The target is a bacterial ANTAR domain-containing protein.

Target sequence: MGRPVGAAAWAHALGVHENDVPGVLFGLVRALRGIDEQVIKVRSLVHSGPDPDLDTALLVMERATHEATAQVEDAHREVVRHA

Starting minibinder: MSLLERIERKVEEIEENAEDAQDFVIRLLELFAGEIFMSPEGRKQIKALLKKRPEAKEFLFAIIDTMFDILIELDPENAEEYRRLKRRIRREYR

The two are predicted to dock like this:
Amino acid sequence: MGRPVGAAAWAHALGVHENDVPGVLFGLVRALRGIDEQVIKVRSLVHSGPDPDLDTALLVMERATHEATAQVEDAHREVVRHA
Amino acid sequence: MSLLERIERKVEEIEENAEDAQDFVIRLLELFAGEIFMSPEGRKQIKALLKKRPEAKEFLFAIIDTMFDILIELDPENAEEYRRLKRRIRREYR
Repeated sequence: MGRPVGAAAWAHALGVHENDVPGVLFGLVRALRGIDEQVIKVRSLVHSGPDPDLDTALLVMERATHEATAQVEDAHREVVRHA
Repeated sequence: MSLLERIERKVEEIEENAEDAQDFVIRLLELFAGEIFMSPEGRKQIKALLKKRPEAKEFLFAIIDTMFDILIELDPENAEEYRRLKRRIRREYR
């Protein structure tokens, strides 16, 4: 229930050593941000066209990915705090 | 129901029901793969985009590759299925 509370819980979930958990979570943040960068590029090409449904769907994707990034950042901070 | 309406509703459900950040990311990326890249509506609109703007392909493939890399990292029990699905999606838009 709720979120993993420490490095041990995340290590179990990710299948890595506890010492690797902060790096894996930080890498996940970078990967999610990379998705958003590419979504913005696709949206710029869609936006110049006549089909707003895909552009708006990609906007929702971008916003949801931003929220996911924030949750992983919070998890990273909590793992570091409890280390 | 439009692509947008379906995605908005399902994102809201994930935000309400996800157990933790890992679960949220997994559910979200599976939603995007299914609704944007594999649904009939998503396929139609992405193929139309690629006809008009073939330069979008490299950005779309970067999104696809990164999504499945994350899924494999967070959910390794299903890694082979994610690899097969990634290959299928990339073939679809080749």

All structures and binding effects described here are computed, not measured.

## Trial 1

Binder Lys52 has no steady partner, and Ala56 only grazes target Val42 and Leu45. What does mutating lysine 52 to glutamine and alanine 56 to serine do to predicted affinity?

Result: It reduces it sharply. The binder can no longer be placed reliably, and the sparse original contacts do not explain why. The starting design remains the baseline.

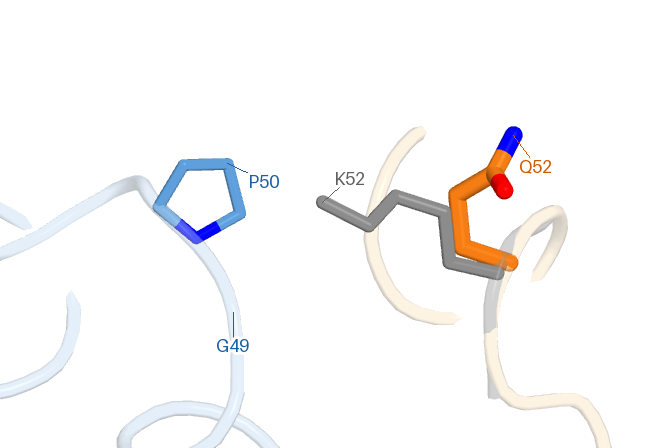
Lysine 52 to glutamine, overlaid on the baseline pose near target Gly49 and Pro50, with the old side chain gray, the new one orange and target residues blue. These views use one predicted model apiece and draw its polar contacts as dashes; the discussion ignores those that don't recur across predictions.

## Trial 2

The binder's Leu28 rests on target Ala64, while its Ala56 brushes Val42 and Leu45. Does mutating leucine 28 to phenylalanine and alanine 56 to leucine give firmer predicted binding than the baseline?

Result: No, far less firm. No dependable binding arrangement emerges. Both side chains grow, so either may crowd the interface.

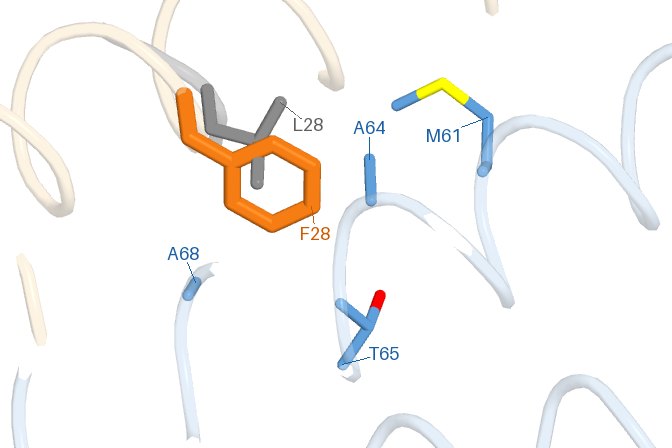
Leucine 28 to phenylalanine, with target Met61, Ala64, Thr65 and Ala68.

## Trial 3

Arg53, in a binder loop, lies against target Leu45. What is the expected affinity change for arginine 53 to isoleucine?

Result: A large decrease. Ile53 still meets Leu45, although elsewhere binder Val25 loses target Leu32. A branched hydrophobic residue may suit this loop poorly, but the local contacts do not account for the drop.

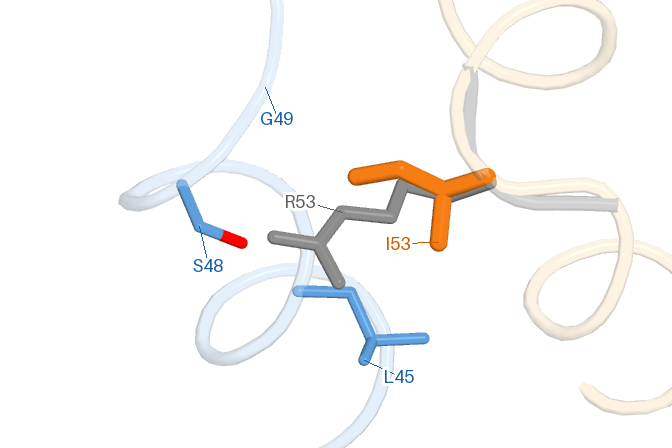
Arginine 53 to isoleucine, with target Leu45, Ser48 and Gly49.

## Trial 4

Ile70, in binder helix 4, nestles against target Leu28, Ala31 and Leu32, while Lys52 has no lasting contact. After mutating lysine 52 to glutamine and isoleucine 70 to tyrosine, how well is the design predicted to bind?

Result: Much less well than before. Its position on the target becomes uncertain. Tyrosine may be too bulky for that aliphatic patch, though the glutamine could also contribute.

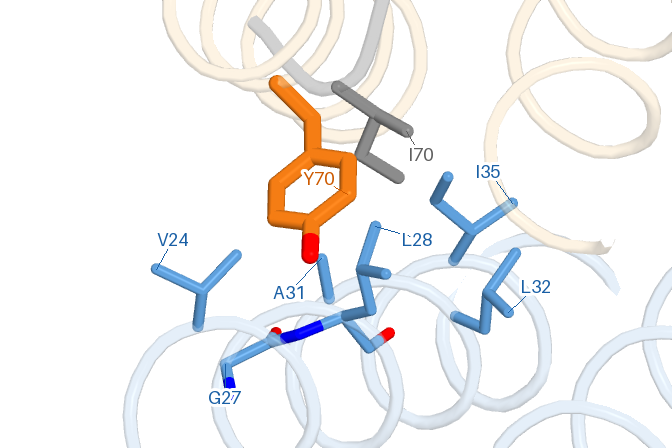
Isoleucine 70 to tyrosine, with target Leu28, Ala31 and Leu32.

## Trial 5

Binder Leu4 touches target Thr56 and Val60, and binder Leu60 meets Val42. Is the variant with leucine 4 to valine and leucine 60 to tyrosine predicted to bind more strongly?

Result: No, it appears to bind far more weakly. Val4 contacts target Thr56 and Ala57, and Tyr60 stays on Val42. Binder Phe59 also reaches Val42, while Gln45 stops packing against target Asp53. The larger tyrosine may disturb the fit, but its effect is not isolated.

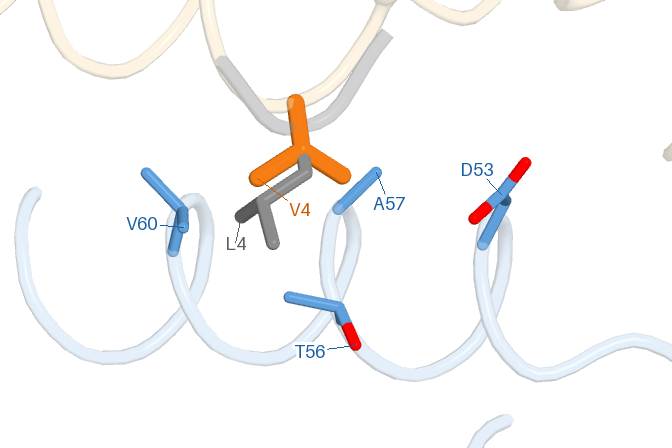
Leucine 4 to valine, with target Asp53, Thr56, Ala57 and Val60.

## Trial 6

In binder helix 4, Ala56 skims target Val42 and Leu45, and Met67 skims Ile35 and Met61. What does mutating alanine 56 to tyrosine and methionine 67 to valine do to computed affinity?

Result: It reduces it greatly, leaving no trustworthy model of the complex. Serine, leucine and tyrosine at 56 all accompany large losses. There may be room only for alanine, although each variant carries a second mutation.

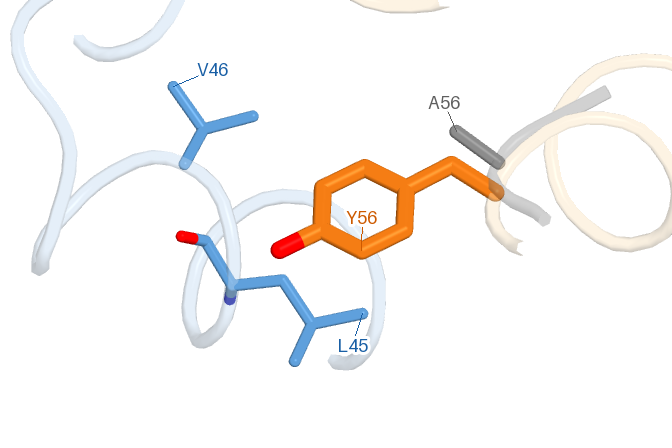
Alanine 56 to tyrosine, with target Leu45 and Val46.

## Trial 7

Ile63, in binder helix 4, sits against target Gln38 and Val39. Is isoleucine 63 to histidine expected to hold the target more firmly than the baseline does?

Result: No, much less firmly. The prediction settles on no clear pose. This mutation stands alone, suggesting that a polar ring is a poor substitute for aliphatic packing beside Val39.

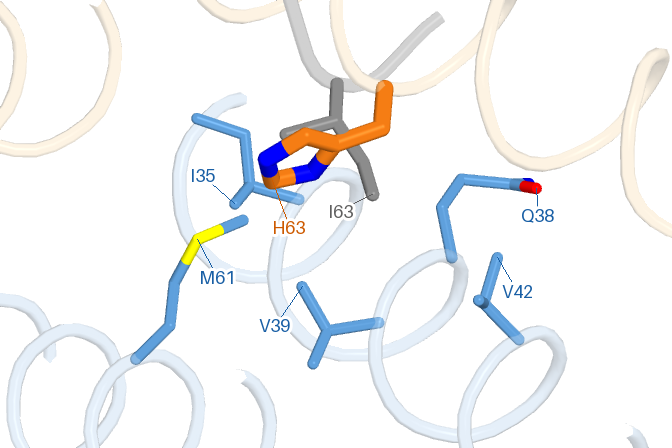
Isoleucine 63 to histidine, with target Ile35, Gln38, Val39 and Val42.

## Trial 8

Phe59, also in binder helix 4, leans on target Lys41 and Leu45. What affinity change is expected from phenylalanine 59 to histidine?

Result: An increase. His59 keeps the Lys41 contact, gives up Leu45 and hydrogen bonds to target Gln38. A ring that can both pack and hydrogen bond probably suits these polar neighbours better. His59 joins the baseline.

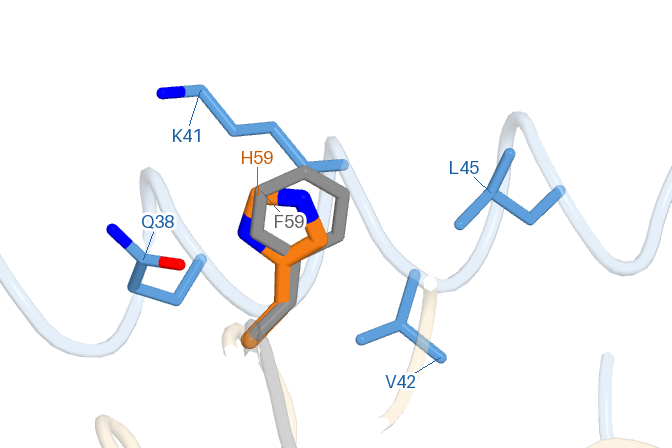
Phenylalanine 59 to histidine, with target Gln38, Lys41, Val42 and Leu45.

## Trial 9

Binder Leu49 rests on target Val46 and Leu54, while Glu73 just reaches Leu14 and Val24. After leucine 49 to methionine and glutamate 73 to arginine, how well does the modelled design bind?

Result: Probably far less well. Met49 keeps the same partners, and Arg73 adds only faint contact with target Gly27 and Leu28. Binder Leu60 loses target Val42, which may matter, but neither mutation can be singled out.

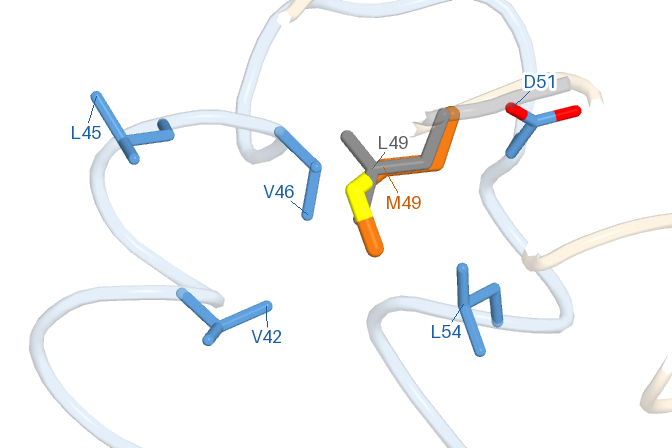
Leucine 49 to methionine, with target Leu45, Val46 and Leu54.

## Trial 10

Binder Ile63 still contacts target Gln38 and Val39. Is the isoleucine 63 to lysine variant predicted to bind more strongly?

Result: No, it appears much weaker, with no reliable placement on the target. Burying a charge beside Val39 is probably costly. Together with the histidine result, this suggests that position 63 needs a nonpolar side chain.

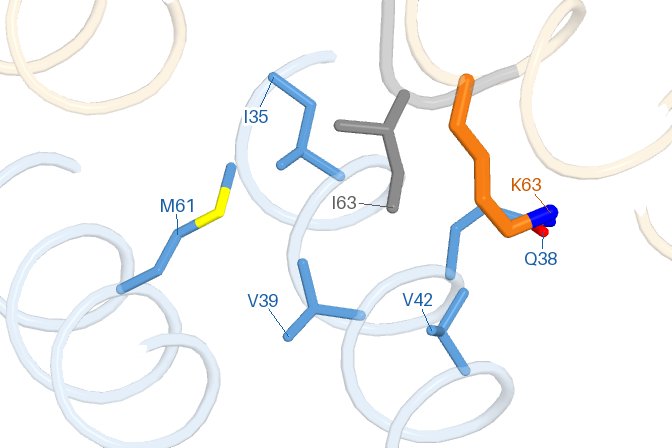
Isoleucine 63 to lysine, overlaid on the baseline pose near target Ile35, Gln38, Val39 and Val42.

## Trial 11

Phe32, in binder helix 2, presses on target Met61, and Lys52 lacks a consistent partner. What does mutating phenylalanine 32 to isoleucine and lysine 52 to asparagine do to predicted affinity?

Result: It lowers it steeply. Ile32 retains Met61, and Asn52 remains unengaged. Binder Leu49 gains target Leu45, but binder Glu15 comes close to the similarly charged target Glu67. Repulsion and the loss of a broad aromatic surface are plausible causes, though Asn52 may share the cost.

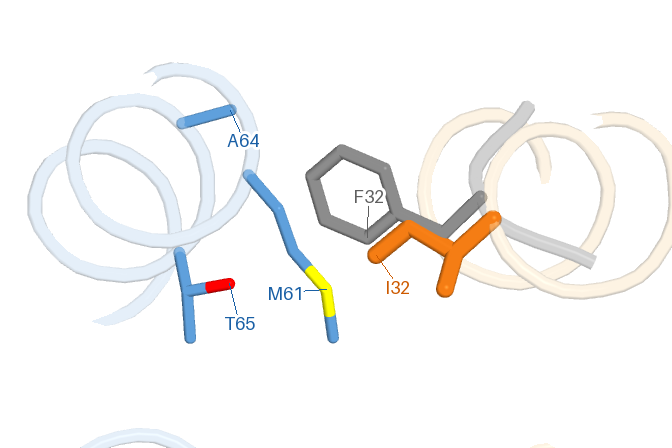
Phenylalanine 32 to isoleucine, with target Met61, Ala64 and Thr65.

## Trial 12

In binder helix 3, Gln45 touches target Asp53 and Leu54 and hydrogen bonds to the Leu54 backbone, while Lys52 holds nothing steadily. Does mutating glutamine 45 to histidine and lysine 52 to arginine leave the target more firmly bound in the prediction?

Result: Yes, more firmly. His45 hydrogen bonds to target Asp51 and packs against it and Leu54. Arg52 lies against target Pro50 and hydrogen bonds to the Leu45 backbone. Both offer hydrogen bond donors around a target loop, so either or both may supply the gain. The pair enters the baseline.

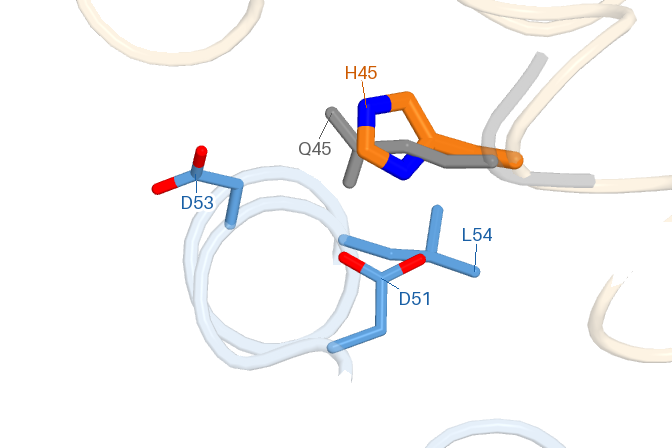
Glutamine 45 to histidine, with target Asp51, Asp53 and Leu54.

## Trial 13

Binder Phe24 covers target Glu67, Ala68 and Gln71, and binder Met67 now rests on Ile35. What is the expected affinity change for phenylalanine 24 to tyrosine with methionine 67 to valine?

Result: None to speak of, so neither is kept. Tyr24 loses Gln71, and Val67 only grazes Ile35. Binder Ile7 and Leu28 gain target Met61 as Ile36 loses it, so repacking may compensate. Tolerance of Val67 here points toward Tyr56 as the problem in trial 6.

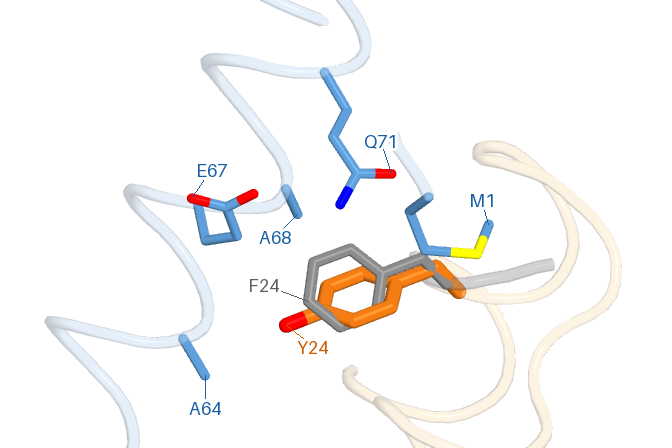
Phenylalanine 24 to tyrosine, with target Glu67, Ala68 and Gln71.

## Trial 14

Binder Ala21 meets target Trp10 and Gln71, and binder Ala62 meets Gln38. After alanine 21 to isoleucine and alanine 62 to tyrosine, how well is the design expected to bind?

Result: About as well as before, and the baseline stands. Ile21 adds target Arg3 and a backbone-to-backbone hydrogen bond with Gly2, while Tyr62 adds Gly34. Binder Val11, Gln22 and Phe24 lose their contacts with target Ala64, Trp10 and Gln71, respectively, perhaps cancelling the gains.

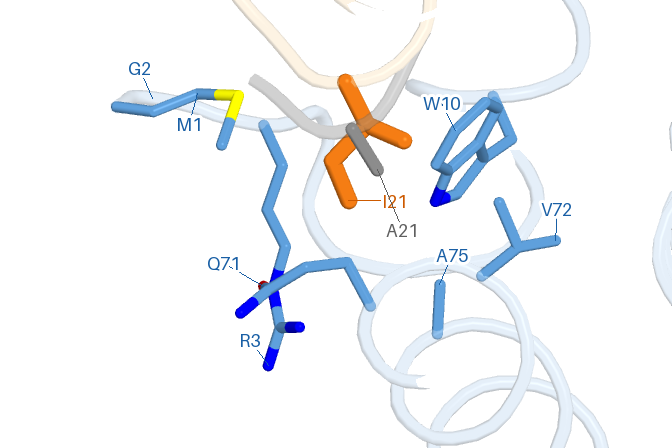
Alanine 21 to isoleucine, with target Gly2, Arg3, Trp10 and Gln71.

## Trial 15

Binder Leu60 sits on target Val42, and Ile63 on Gln38 and Val39. Is the variant with leucine 60 to tyrosine and isoleucine 63 to valine predicted to bind more strongly?

Result: No, it appears far weaker. Val63 keeps the same partners, but Tyr60 scarcely reaches Val42. Both variants containing Tyr60 fare badly, suggesting that its large ring fits poorly, although the shorter valine may also loosen the packing.

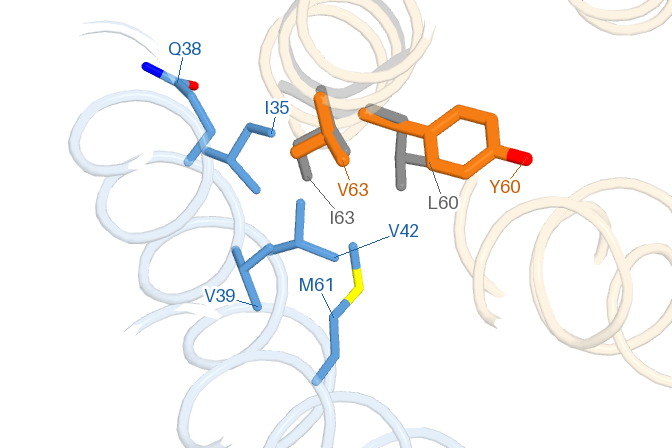
Isoleucine 63 to valine and leucine 60 to tyrosine, with target Gln38, Val39 and Val42.

## Trial 16

Asp20, in a binder loop, brushes target Gln71, and Ile46 in helix 3 contacts target Leu54. What does mutating aspartate 20 to serine and isoleucine 46 to asparagine do to modelled affinity?

Result: It leaves it about the same, and neither is adopted. Ser20 lightly touches target Arg3, Pro4 and Gln71. Asn46 only skims Leu54, which binder Leu49 also loses. New packing by binder Ile7 and Leu28 against target Met61 may offset this.

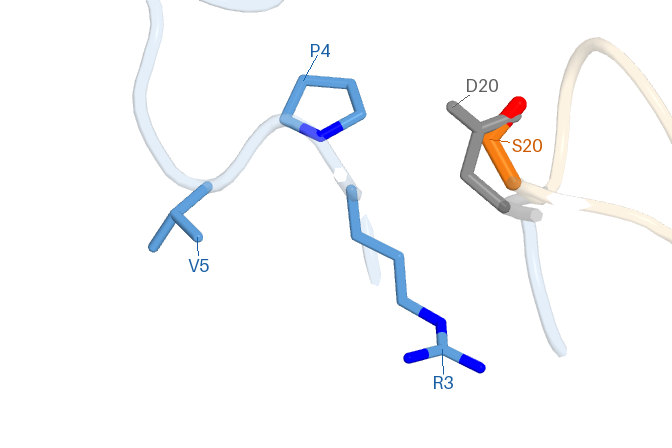
Aspartate 20 to serine, with target Arg3, Pro4 and Val5.

## Trial 17

Glu15, in binder helix 1, makes no persistent contact. Is glutamate 15 to arginine predicted to hold the target more firmly than the baseline does?

Result: No, about as firmly, so Glu15 stays. Arg15 packs against target Glu67 and forms a salt bridge with it. The attraction may only repay the cost of shedding water and restraining a flexible side chain.

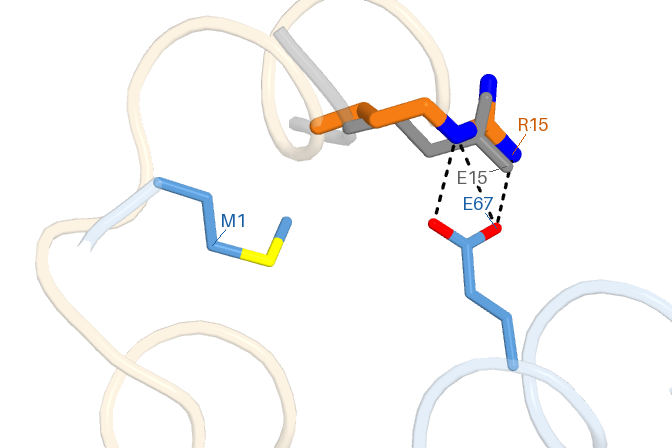
Glutamate 15 to arginine, with target Met1 and Glu67.

## Trial 18

Binder Leu4 now touches target Thr56, and Gln22 in helix 2 lies against target Trp10 and Ala13. What affinity change is expected from leucine 4 to valine with glutamine 22 to arginine?

Result: An increase, and both join the baseline. Val4 contacts target Asp53, Thr56 and Ala57, while Arg22 keeps Trp10 and Ala13. Binder Phe32 gains target Ala64, and Arg52 gains Gly49. The compact valine may seat better, or arginine may pack favorably on the tryptophan ring, but their effects are not separated. Val4's presence here further implicates Tyr60 in trial 5.

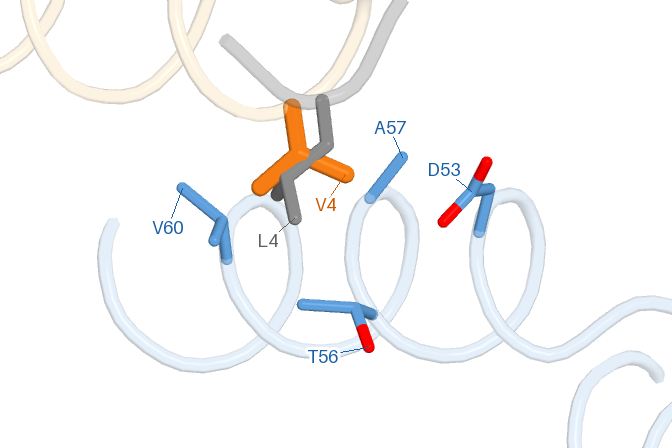
Leucine 4 to valine, with target Asp53, Thr56, Ala57 and Val60.

## What does this target want from a binder?

The best design carries Val4, Arg22, His45, Arg52 and His59. It is predicted to bind far better than the starting design, with a confidently modelled interface.

Final sequence: MSLVERIERKVEEIEENAEDARDFVIRLLELFAGEIFMSPEGRKHIKALLKRRPEAKEHLFAIIDTMFDILIELDPENAEEYRRLKRRIRREYR

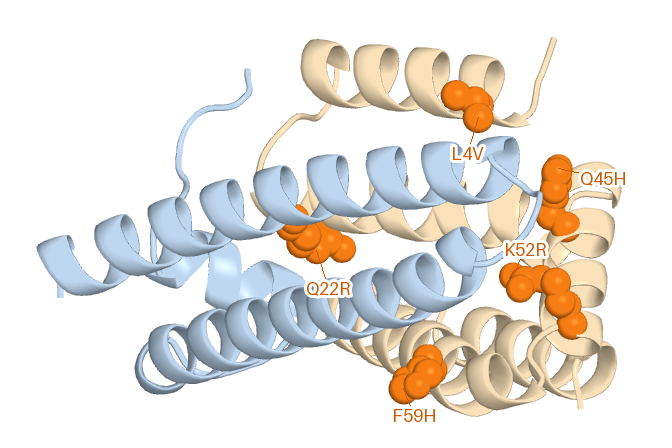
The final complex, with the target pale blue, the binder pale orange and side chains that differ from the start as orange spheres.

The predictions favor a closely fitted hydrophobic core against the target's helices. Binder Leu28 and Phe32 cover the patch at target Met61 and Ala64, and Leu49 meets Val46 and Leu54. Along binder helix 4, Leu60 rests on target Val42, Ile63 on Val39, and Ile70 on Leu28, Ala31 and Leu32. The case for a nonpolar residue is clearest at position 63.

Around that core, they favor side chains that both pack and hydrogen bond: His59 with target Gln38, His45 with Asp51, and Arg52 and Arg53 around Leu45 and Ser48. A compact Val4 and a long Arg22 are favored together. Of the retained mutations, only His59 is shown to help on its own.

The predictions argue against histidine or lysine at binder position 63 and isoleucine at 53. Paired mutations also caution against tyrosine at 60 or 70 and anything larger than alanine at 56. Extra contacts alone, even a salt bridge to target Glu67, need not improve predicted binding.